Side-chain swaps in a minibinder against a ParB/Sulfiredoxin domain-containing protein

The target is a ParB/Sulfiredoxin domain-containing protein from the FCB group.

Target sequence: MPDAFLQIPTEQIDSRRLPLRGRVDDEDLQTLINSISRYGVIEPVIVRPTDDGDYELIVGRRRFEACIRLGYDTIPAIVRRVSDDRARELAFQTNLQVSLLNIADEVDFLRKADVFHLSDEQLSERYGLTPQEASVVRRFNRLPPPIREAVRTGEIDERRALALSRLERETDKTRVFRYIAQHDPPIDQVEDIVDRIESGDAPQI

Starting binder sequence: SKEEQRREYKIQLDFKLLRLKQAFENFKKAVKYYKEFKKSSESFKEMLLKLVEKRLEELIKAAELFAEQLEKYIKS

Modelled complex:
């Protein structure tokens, strides 16, 4: 069944019960604020109705906070009628993808120590990474600096950023990164965009 | 040189300390989520408990790696 899509007064949305993922730096939120100020909120937040006729925010905490700072009276929202338990589970599931604290700090350390010339096996043996972790930090290290910084600041999560490492052309990485910054798409959508670019399709972004 | 080896061991030790601190924060976060959702369905709580257990195992491993590196550094 289709969910209701509405412009909802921001004063009617309660965000206090949504579990917070890790702290978002004010500087990190400023990039989203600038994007929304210029282009508007393109991806709606997800809310559910409450018993008193208001709404509870389930997904889109950063977009909601940015809109509040901008002074917007309304925000585009999808209304889903779910129980308390289901709403909290959904909010948690969208936030569970907030990674282990901070691959960008690990990579920053390893770059400053000038150790990426080592093989993955040497990184694993000397720095206590699993082979999978060594591959991941090396992939992250090859991302353009603006993207690595966006992960460090929380503008983009590790999983969406690492999906960009699959793209060969830096211009494709930048284009998809800009789309992510503007639209905050879920990981499934990002992976679909990347899959289409890799296959030679021209996704509309 | 021995001095270069000792410096390399210190760098490795400092990285393993960074990882240990991250593992501890991840473990605390998992426990916090378990507490926040303790009234949820049994299947969701079971998933969160498995997450707590996974983060604890990662913390223990990080501590073992740090201790092992500390012994190397002390002996260098």
């Amino acid at each position: 069944m289709p969910d209701a899509f509405l412009q909802i007064p921001t004063e009617q949305i309660d965000s206090r019960r949504l579990p917070l993922r890790g702290r978002v730096d004010d500087e990190d939120l400023q990039t989203l604020i600038n994007s929304i100020s210029r282009y508007g909120v393109i991806e709606p937040v997800i809310v559910r109705p409450t018993d008193d006729g208001d709404y509870e925010l389930i997904v889109g905490r950063r977009r909601f906070e940015a809109c509040i700072r901008l002074g917007y009276d309304t925000i585009p929202a999808i209304v889903r009628r779910v129980s308390d338990d289901r709403a909290r589970e959904l909010a948690f599931q969208t936030n569970l993808q907030v990674s282990l604290l901070n691959i960008a700090d690990e990579v920053d350390f390893l770059r400053k120590a000038d150790v990426f010339h080592l093989s993955d096996e040497q990184l694993s043996e000397r720095y206590g990474l699993t082979p999978q972790e060594a591959s991941v930090v090396r992939r992250f290290n090859r991302l353009p600096p603006p993207i690595r910084e966006a992960v460090r600041t929380g503008e983009i999560d590790e999983r969406r950023a690492l999906a960009l490492s699959r793209l060969e052309r830096e211009t494709d990485k930048t284009r998809v990164f800009r789309y992510i910054a503007q639209h905050d798409p879920p990981i499934d959508q990002v992976e679909d965009i990347v899959d289409r670019i890799e296959s030679g399709d021209a996704p509309q972004i | 040189s021995k001095e270069e080896q000792r410096r390399e061991y210190k760098i490795q030790l400092d990285f393993k300390l960074l990882r240990l601190k991250q593992a501890f924060e991840n473990f605390k976060k998992a426990v916090k989520y378990y507490k926040e959702f303790k009234k949820s369905s049994e299947s969701f709580k079971e998933m969160l408990l498995k997450l707590v257990e996974k983060r604890l195992e990662e913390l223990i491993k990080a501590a073992e790696l740090f201790a092992e590196q500390l012994e190397k550094y002390i002996k260098s």

All structures and binding outcomes here are computed, and none has been checked by experiment.

The first variant is Q12P+E36V, both in the binder's first helix. Gln12 rests against the target's Arg126 and Tyr127, while Glu36 only grazes target Pro19. The pair is predicted to bind more weakly than the starting design, which remains the parent, the design on which each new variant is built. Pro12 keeps the same neighbors, the backbone of Val36 hydrogen-bonds to target Arg88, and binder Arg19 loses touch with target Leu129. Proline lacks the amide hydrogen that a helix needs, a plausible cost, but the two swaps cannot be judged separately.

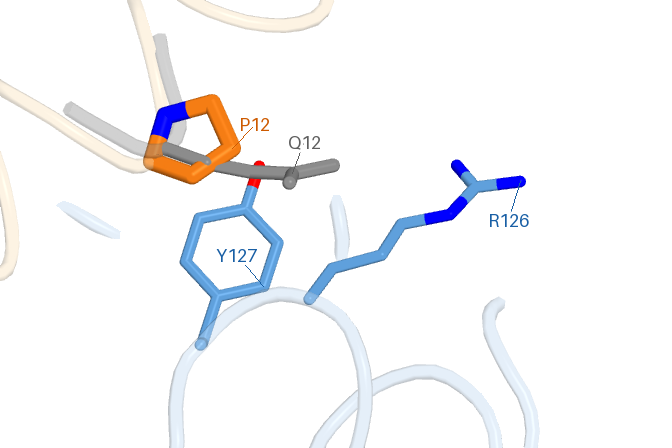
Q12P beside target Arg126 and Tyr127, with the old side chain in gray, the new one in orange and the target's residues in blue. Only one of the repeated predictions is pictured each time, with dashes for its possible hydrogen bonds; the text counts only contacts that most of the models share.

F15Q changes a first-helix phenylalanine that sits among the target's Glu106, Phe109, Leu110, Tyr127 and Leu129. The swap is expected to hurt badly and is dropped. The variant cannot be placed on the target with any confidence. The ring probably anchors the binder in this mostly hydrophobic pocket, which a smaller, polar amide would fill poorly.

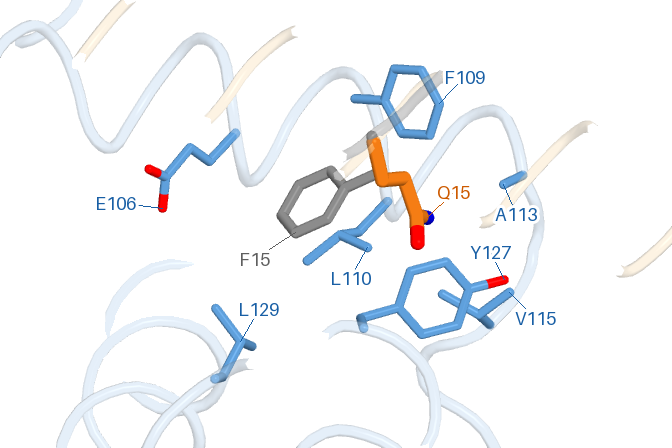
F15Q laid onto the parent's pose, with target residues including Phe109, Leu110, Tyr127 and Leu129.

Q12W puts a large aromatic ring where binder Gln12 meets target Arg126 and Tyr127. This is computed to be strongly unfavorable, and the parent stands. No reliable binding arrangement emerges, so there are no new contacts to read. Tryptophan may simply be too bulky for this spot.

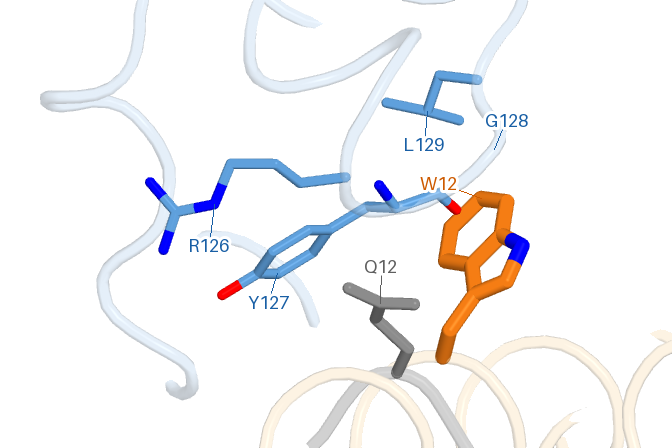
Q12W near target Arg126, Tyr127, Gly128 and Leu129.

In the second helix, K61R replaces a lysine that has no stable contact with the target. The variant is predicted to bind more tightly and becomes the parent. Arg61 makes no lasting contact either, though binder Gln22 gains a hydrogen bond to the backbone of target Asn102. Arginine's positive charge may suit the nearby target Glu133, but lysine is positive too, and the contacts at this position do not explain the gain.

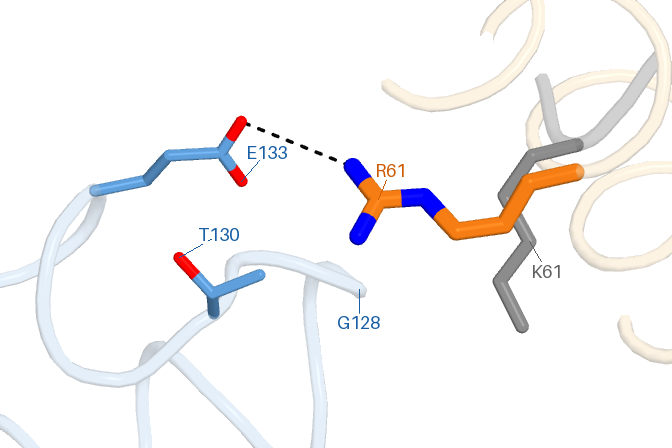
K61R with target Gly128, Thr130 and Glu133.

E36Q removes the charge from binder Glu36, which has no consistent target partner in the current parent. Predicted binding is essentially unchanged, and the swap is left behind. Gln36 also stays clear of the target, suggesting that this charge matters little to the interface.

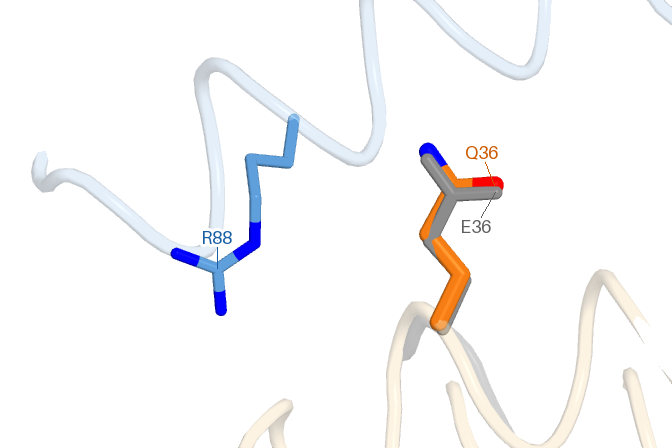
E36Q near target Arg88.

L18M+Q22I alters the middle of the first helix. Leu18 lies against the target's Glu106 and Phe109, and Gln22 touches target Asn102 and Glu106 while hydrogen-bonding to the Asn102 backbone. Together the swaps are expected to hurt, so neither is kept. Met18 retains leucine's contacts and also reaches target Asp105. Ile22 leans on target Leu101 and Glu106, but its side chain cannot form a hydrogen bond. Losing that polar link is a likely cost, although the methionine may share the blame.

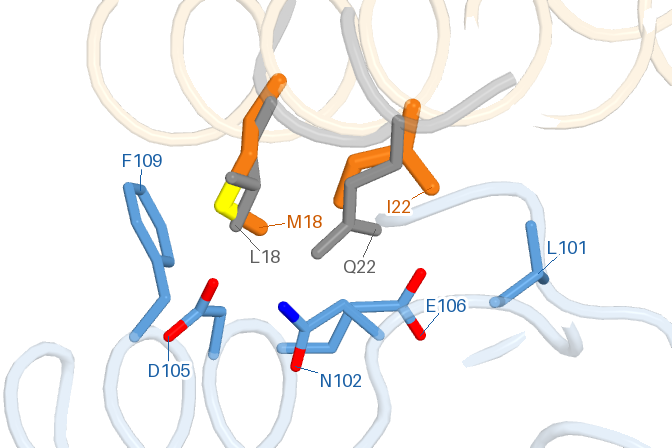
L18M+Q22I with target Leu101, Asn102, Asp105, Glu106 and Phe109.

F37L shrinks a ring near the end of the first helix that covers the target's Arg88, Glu89 and Phe92. The computed effect is neutral, and Phe37 stays. Of those residues, Leu37 touches only Phe92, while binder Tyr33 picks up target Asn95 and binder Leu51 picks up target Leu96. These additions may make up for the smaller side chain.

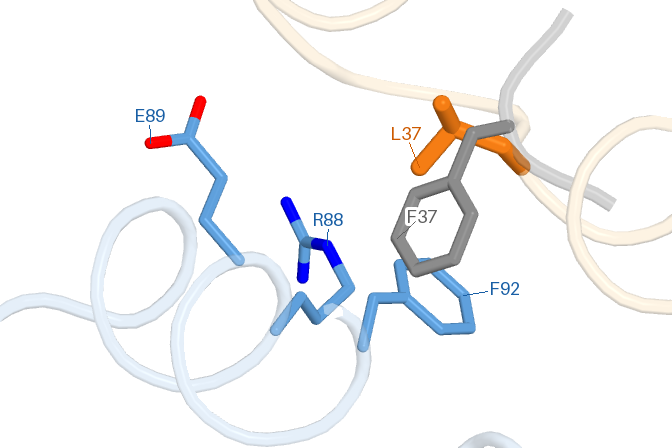
F37L beside target Arg88, Glu89 and Phe92.

E46K reverses the charge of a second-helix glutamate that makes no regular contact with the target. It is expected neither to help nor to hurt, and it is not carried forward. Lys46 finds no partner either, as would be expected for a position away from the interface.

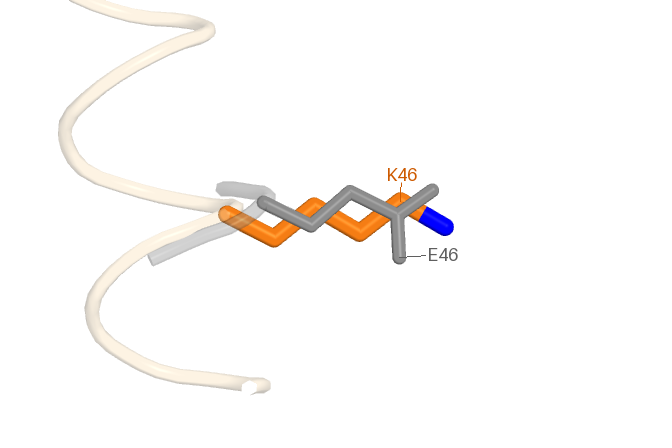
E46K, with no target residue close enough to be drawn.

With Q12D, a short acidic side chain replaces the binder glutamine that rests on target Arg126 and Tyr127. The variant is predicted to bind far more weakly and is discarded. Its placement on the target is too uncertain to interpret. An acid beside an arginine might look attractive, but aspartate is a poor helix former and may pay a price for having its charge partly buried against Tyr127. With proline and tryptophan also appearing in losing variants, this position seems to need both moderate size and a sound helix.

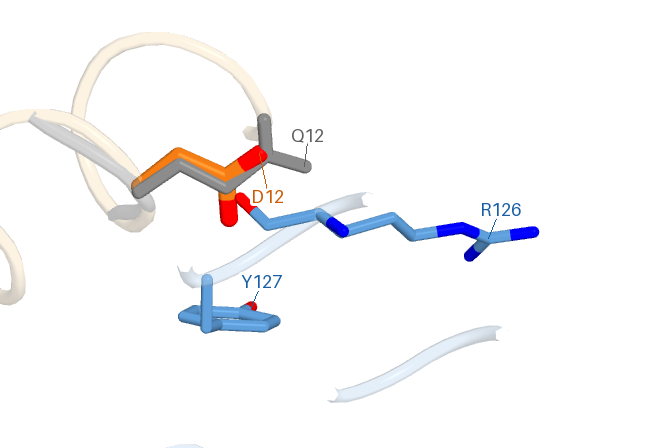
Q12D laid onto the parent's pose, beside target Arg126 and Tyr127.

Q22N shortens binder Gln22 by one carbon. In the parent, this glutamine hydrogen-bonds to the backbone of target Asn102 and touches both that residue and Glu106. The swap is computed to be favorable, and the new parent carries it along with K61R. Asn22 stays against Asn102 but now hydrogen-bonds to Glu106. The shorter amide may fit this polar patch better and has less flexibility to give up on binding. That reading also agrees with the weaker prediction for the pair containing Ile22.

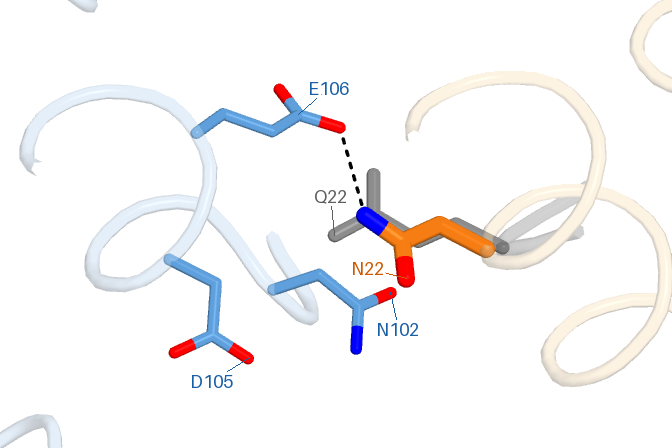
Q22N with target Asn102, Asp105 and Glu106.

R19M substitutes an uncharged chain for binder Arg19, a first-helix residue that forms salt bridges with the target's Glu106 and Glu133 and lies against Leu129. Binding is predicted to be much weaker, so the arginine remains. Met19 keeps only the Leu129 contact. Methionine can imitate arginine's hydrocarbon stem but not its charged tip, and the lost salt bridges very likely account for the drop.

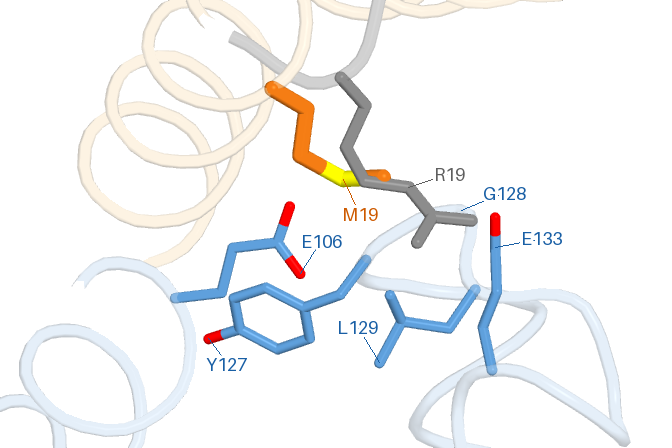
R19M with target Glu106, Tyr127, Gly128, Leu129 and Glu133.

At the start of the second helix, F44M replaces a ring that sits on the target's Glu89, Phe92 and Gln93. The prediction shows no clear change, and the parent is retained. Met44 lies on target Arg88, Glu89 and Phe92. Around it, binder Met47 gains contact with Phe92 as binder Tyr33 and Phe37 lose it, and Phe37 reaches target Pro19. The patch appears able to trade one set of nonpolar contacts for another.

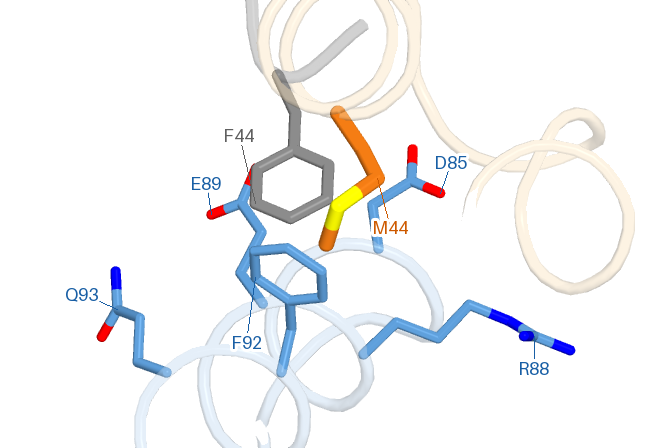
F44M with target Asp85, Arg88, Glu89, Phe92 and Gln93.

L51M changes a second-helix leucine that has no persistent target contact in this parent. The swap is computed to be neutral and is not adopted. Met51 does reach the target's Leu96 and Leu100, but the added contact brings no evident benefit, perhaps because holding a flexible side chain in place offsets it.

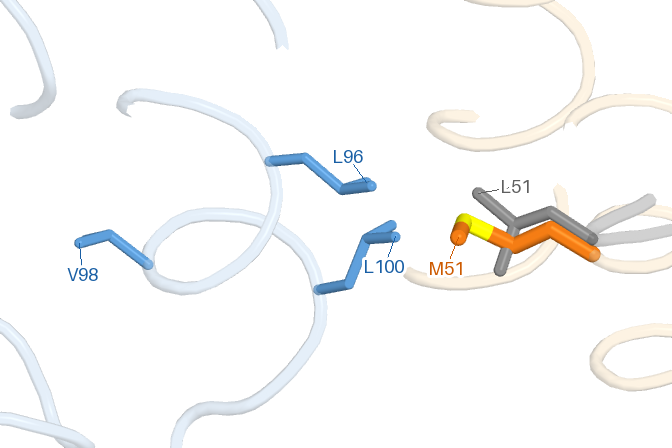
L51M near target Leu96, Val98 and Leu100.

K39A+L48F pairs a swap in the binder's connecting loop with one in its second helix. Lys39 just brushes target Asp85, and Leu48 rests on target Phe92. The variant is predicted to bind about as well as the parent, which stays in place. Ala39 has no stable contact, Phe48 spans target Phe92 and Leu96, and the binder shifts on the target. Binder Tyr33 moves from Phe92 to Leu96, while binder Arg19 and Phe37 lose their contacts with target Leu129 and Arg88, respectively. Gains and losses may roughly cancel.

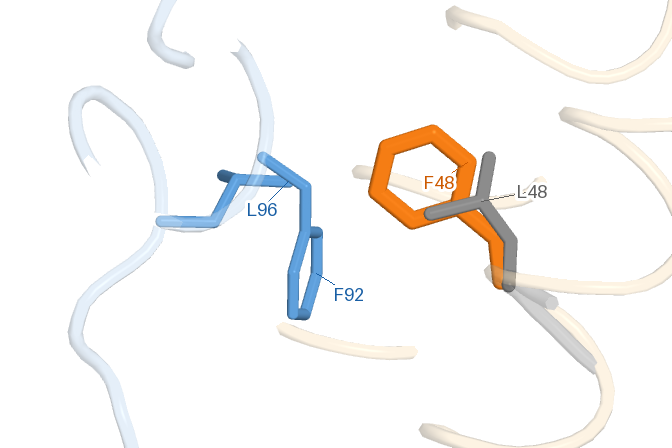
L48F beside target Phe92 and Leu96, with the parent laid onto the variant's pose.

Q69E adds a negative charge late in the second helix, where binder Gln69 makes only glancing contact with target Arg126. This is expected to hurt, and the swap is set aside. Glu69 is just as loosely associated with Arg126 and forms no salt bridge. The contacts offer no explanation for the decline.

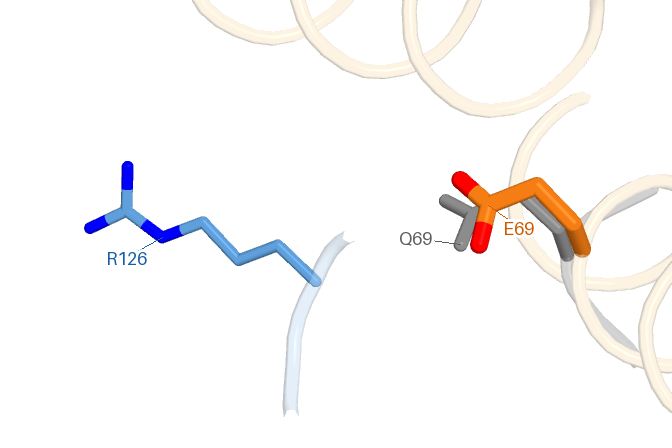
Q69E near target Arg126.

K29Q+F44M combines the methionine swap with removal of a charge in the first helix. Lys29 has no stable target contact, and Phe44 sits on the target's Glu89, Phe92 and Gln93. The combination is predicted to bind more tightly and becomes the parent. Gln29 also lacks a steady partner, Met44 rests on target Arg88 and Phe92, and the binder settles into a shifted position. Binder Tyr33 now lies against target Leu20 and hydrogen-bonds to its backbone, and binder Phe37 meets target Pro19, while binder Ser40 and Ser41 let go of target Glu89. Since F44M alone was neutral in the same parent, K29Q seems to be needed, either by itself or together with Met44. Its effect is probably indirect, through the new seating.

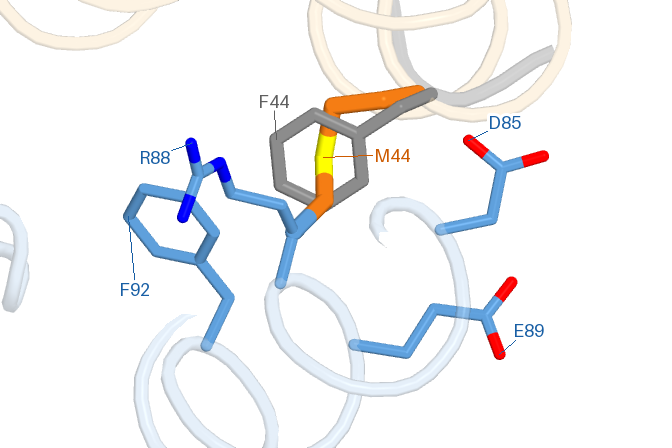
F44M with target Asp85, Arg88, Glu89 and Phe92, the previous parent laid onto the variant's pose.

The best design overall is K61R+Q22N+K29Q+F44M. It is predicted to bind far more tightly than the starting design, and its interface is modelled with confidence.

Final binder sequence: SKEEQRREYKIQLDFKLLRLKNAFENFKQAVKYYKEFKKSSESMKEMLLKLVEKRLEELIRAAELFAEQLEKYIKS

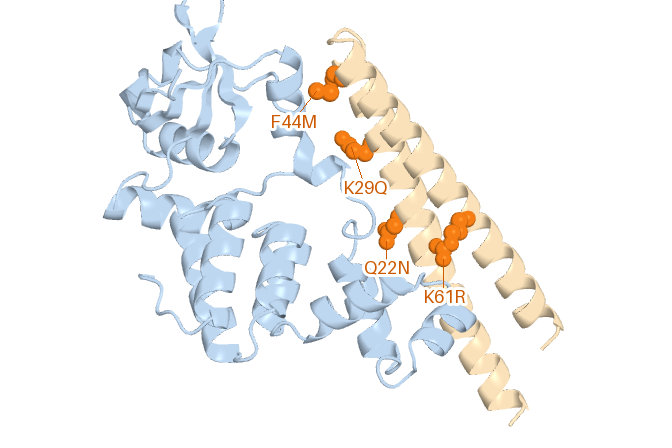
The whole final complex, with the target in pale blue, the binder in pale orange and the side chains that differ from the start as orange spheres.

Against this target, the predictions favor a first helix built around a large hydrophobic ring and a positive charge. Binder Phe15 fills the pocket lined by target Phe109, Leu110, Tyr127 and Leu129, with binder Ile11 and Leu18 also covering Phe109. Binder Arg19 pairs with target Glu106 and Glu133. Arginine is also preferred to lysine at binder position 61, and in the final model it reaches target Glu133 and the Gly128 backbone. Glutamine is the best residue tried at binder position 12, beside target Arg126 and Tyr127. Position 22 favors a short amide next to target Asn102, although its hydrogen bond to Glu106 does not persist in the final model.

The region around target Phe92 is more forgiving. It accepts phenylalanine or leucine at binder position 37 and phenylalanine or methionine at 44, and extra nonpolar contact from positions 48 and 51 brings no clear predicted gain. The favored arrangement combines Gln29 with Met44 and sets binder Tyr33 and Phe37 against the target loop containing Pro19 and Leu20.

The predictions argue most strongly against making binder position 15 small and polar, removing the charge at 19, or placing tryptophan or aspartate at 12. They also disfavor glutamate at 69 and, less certainly because each came with a second swap, proline at 12 and isoleucine at 22.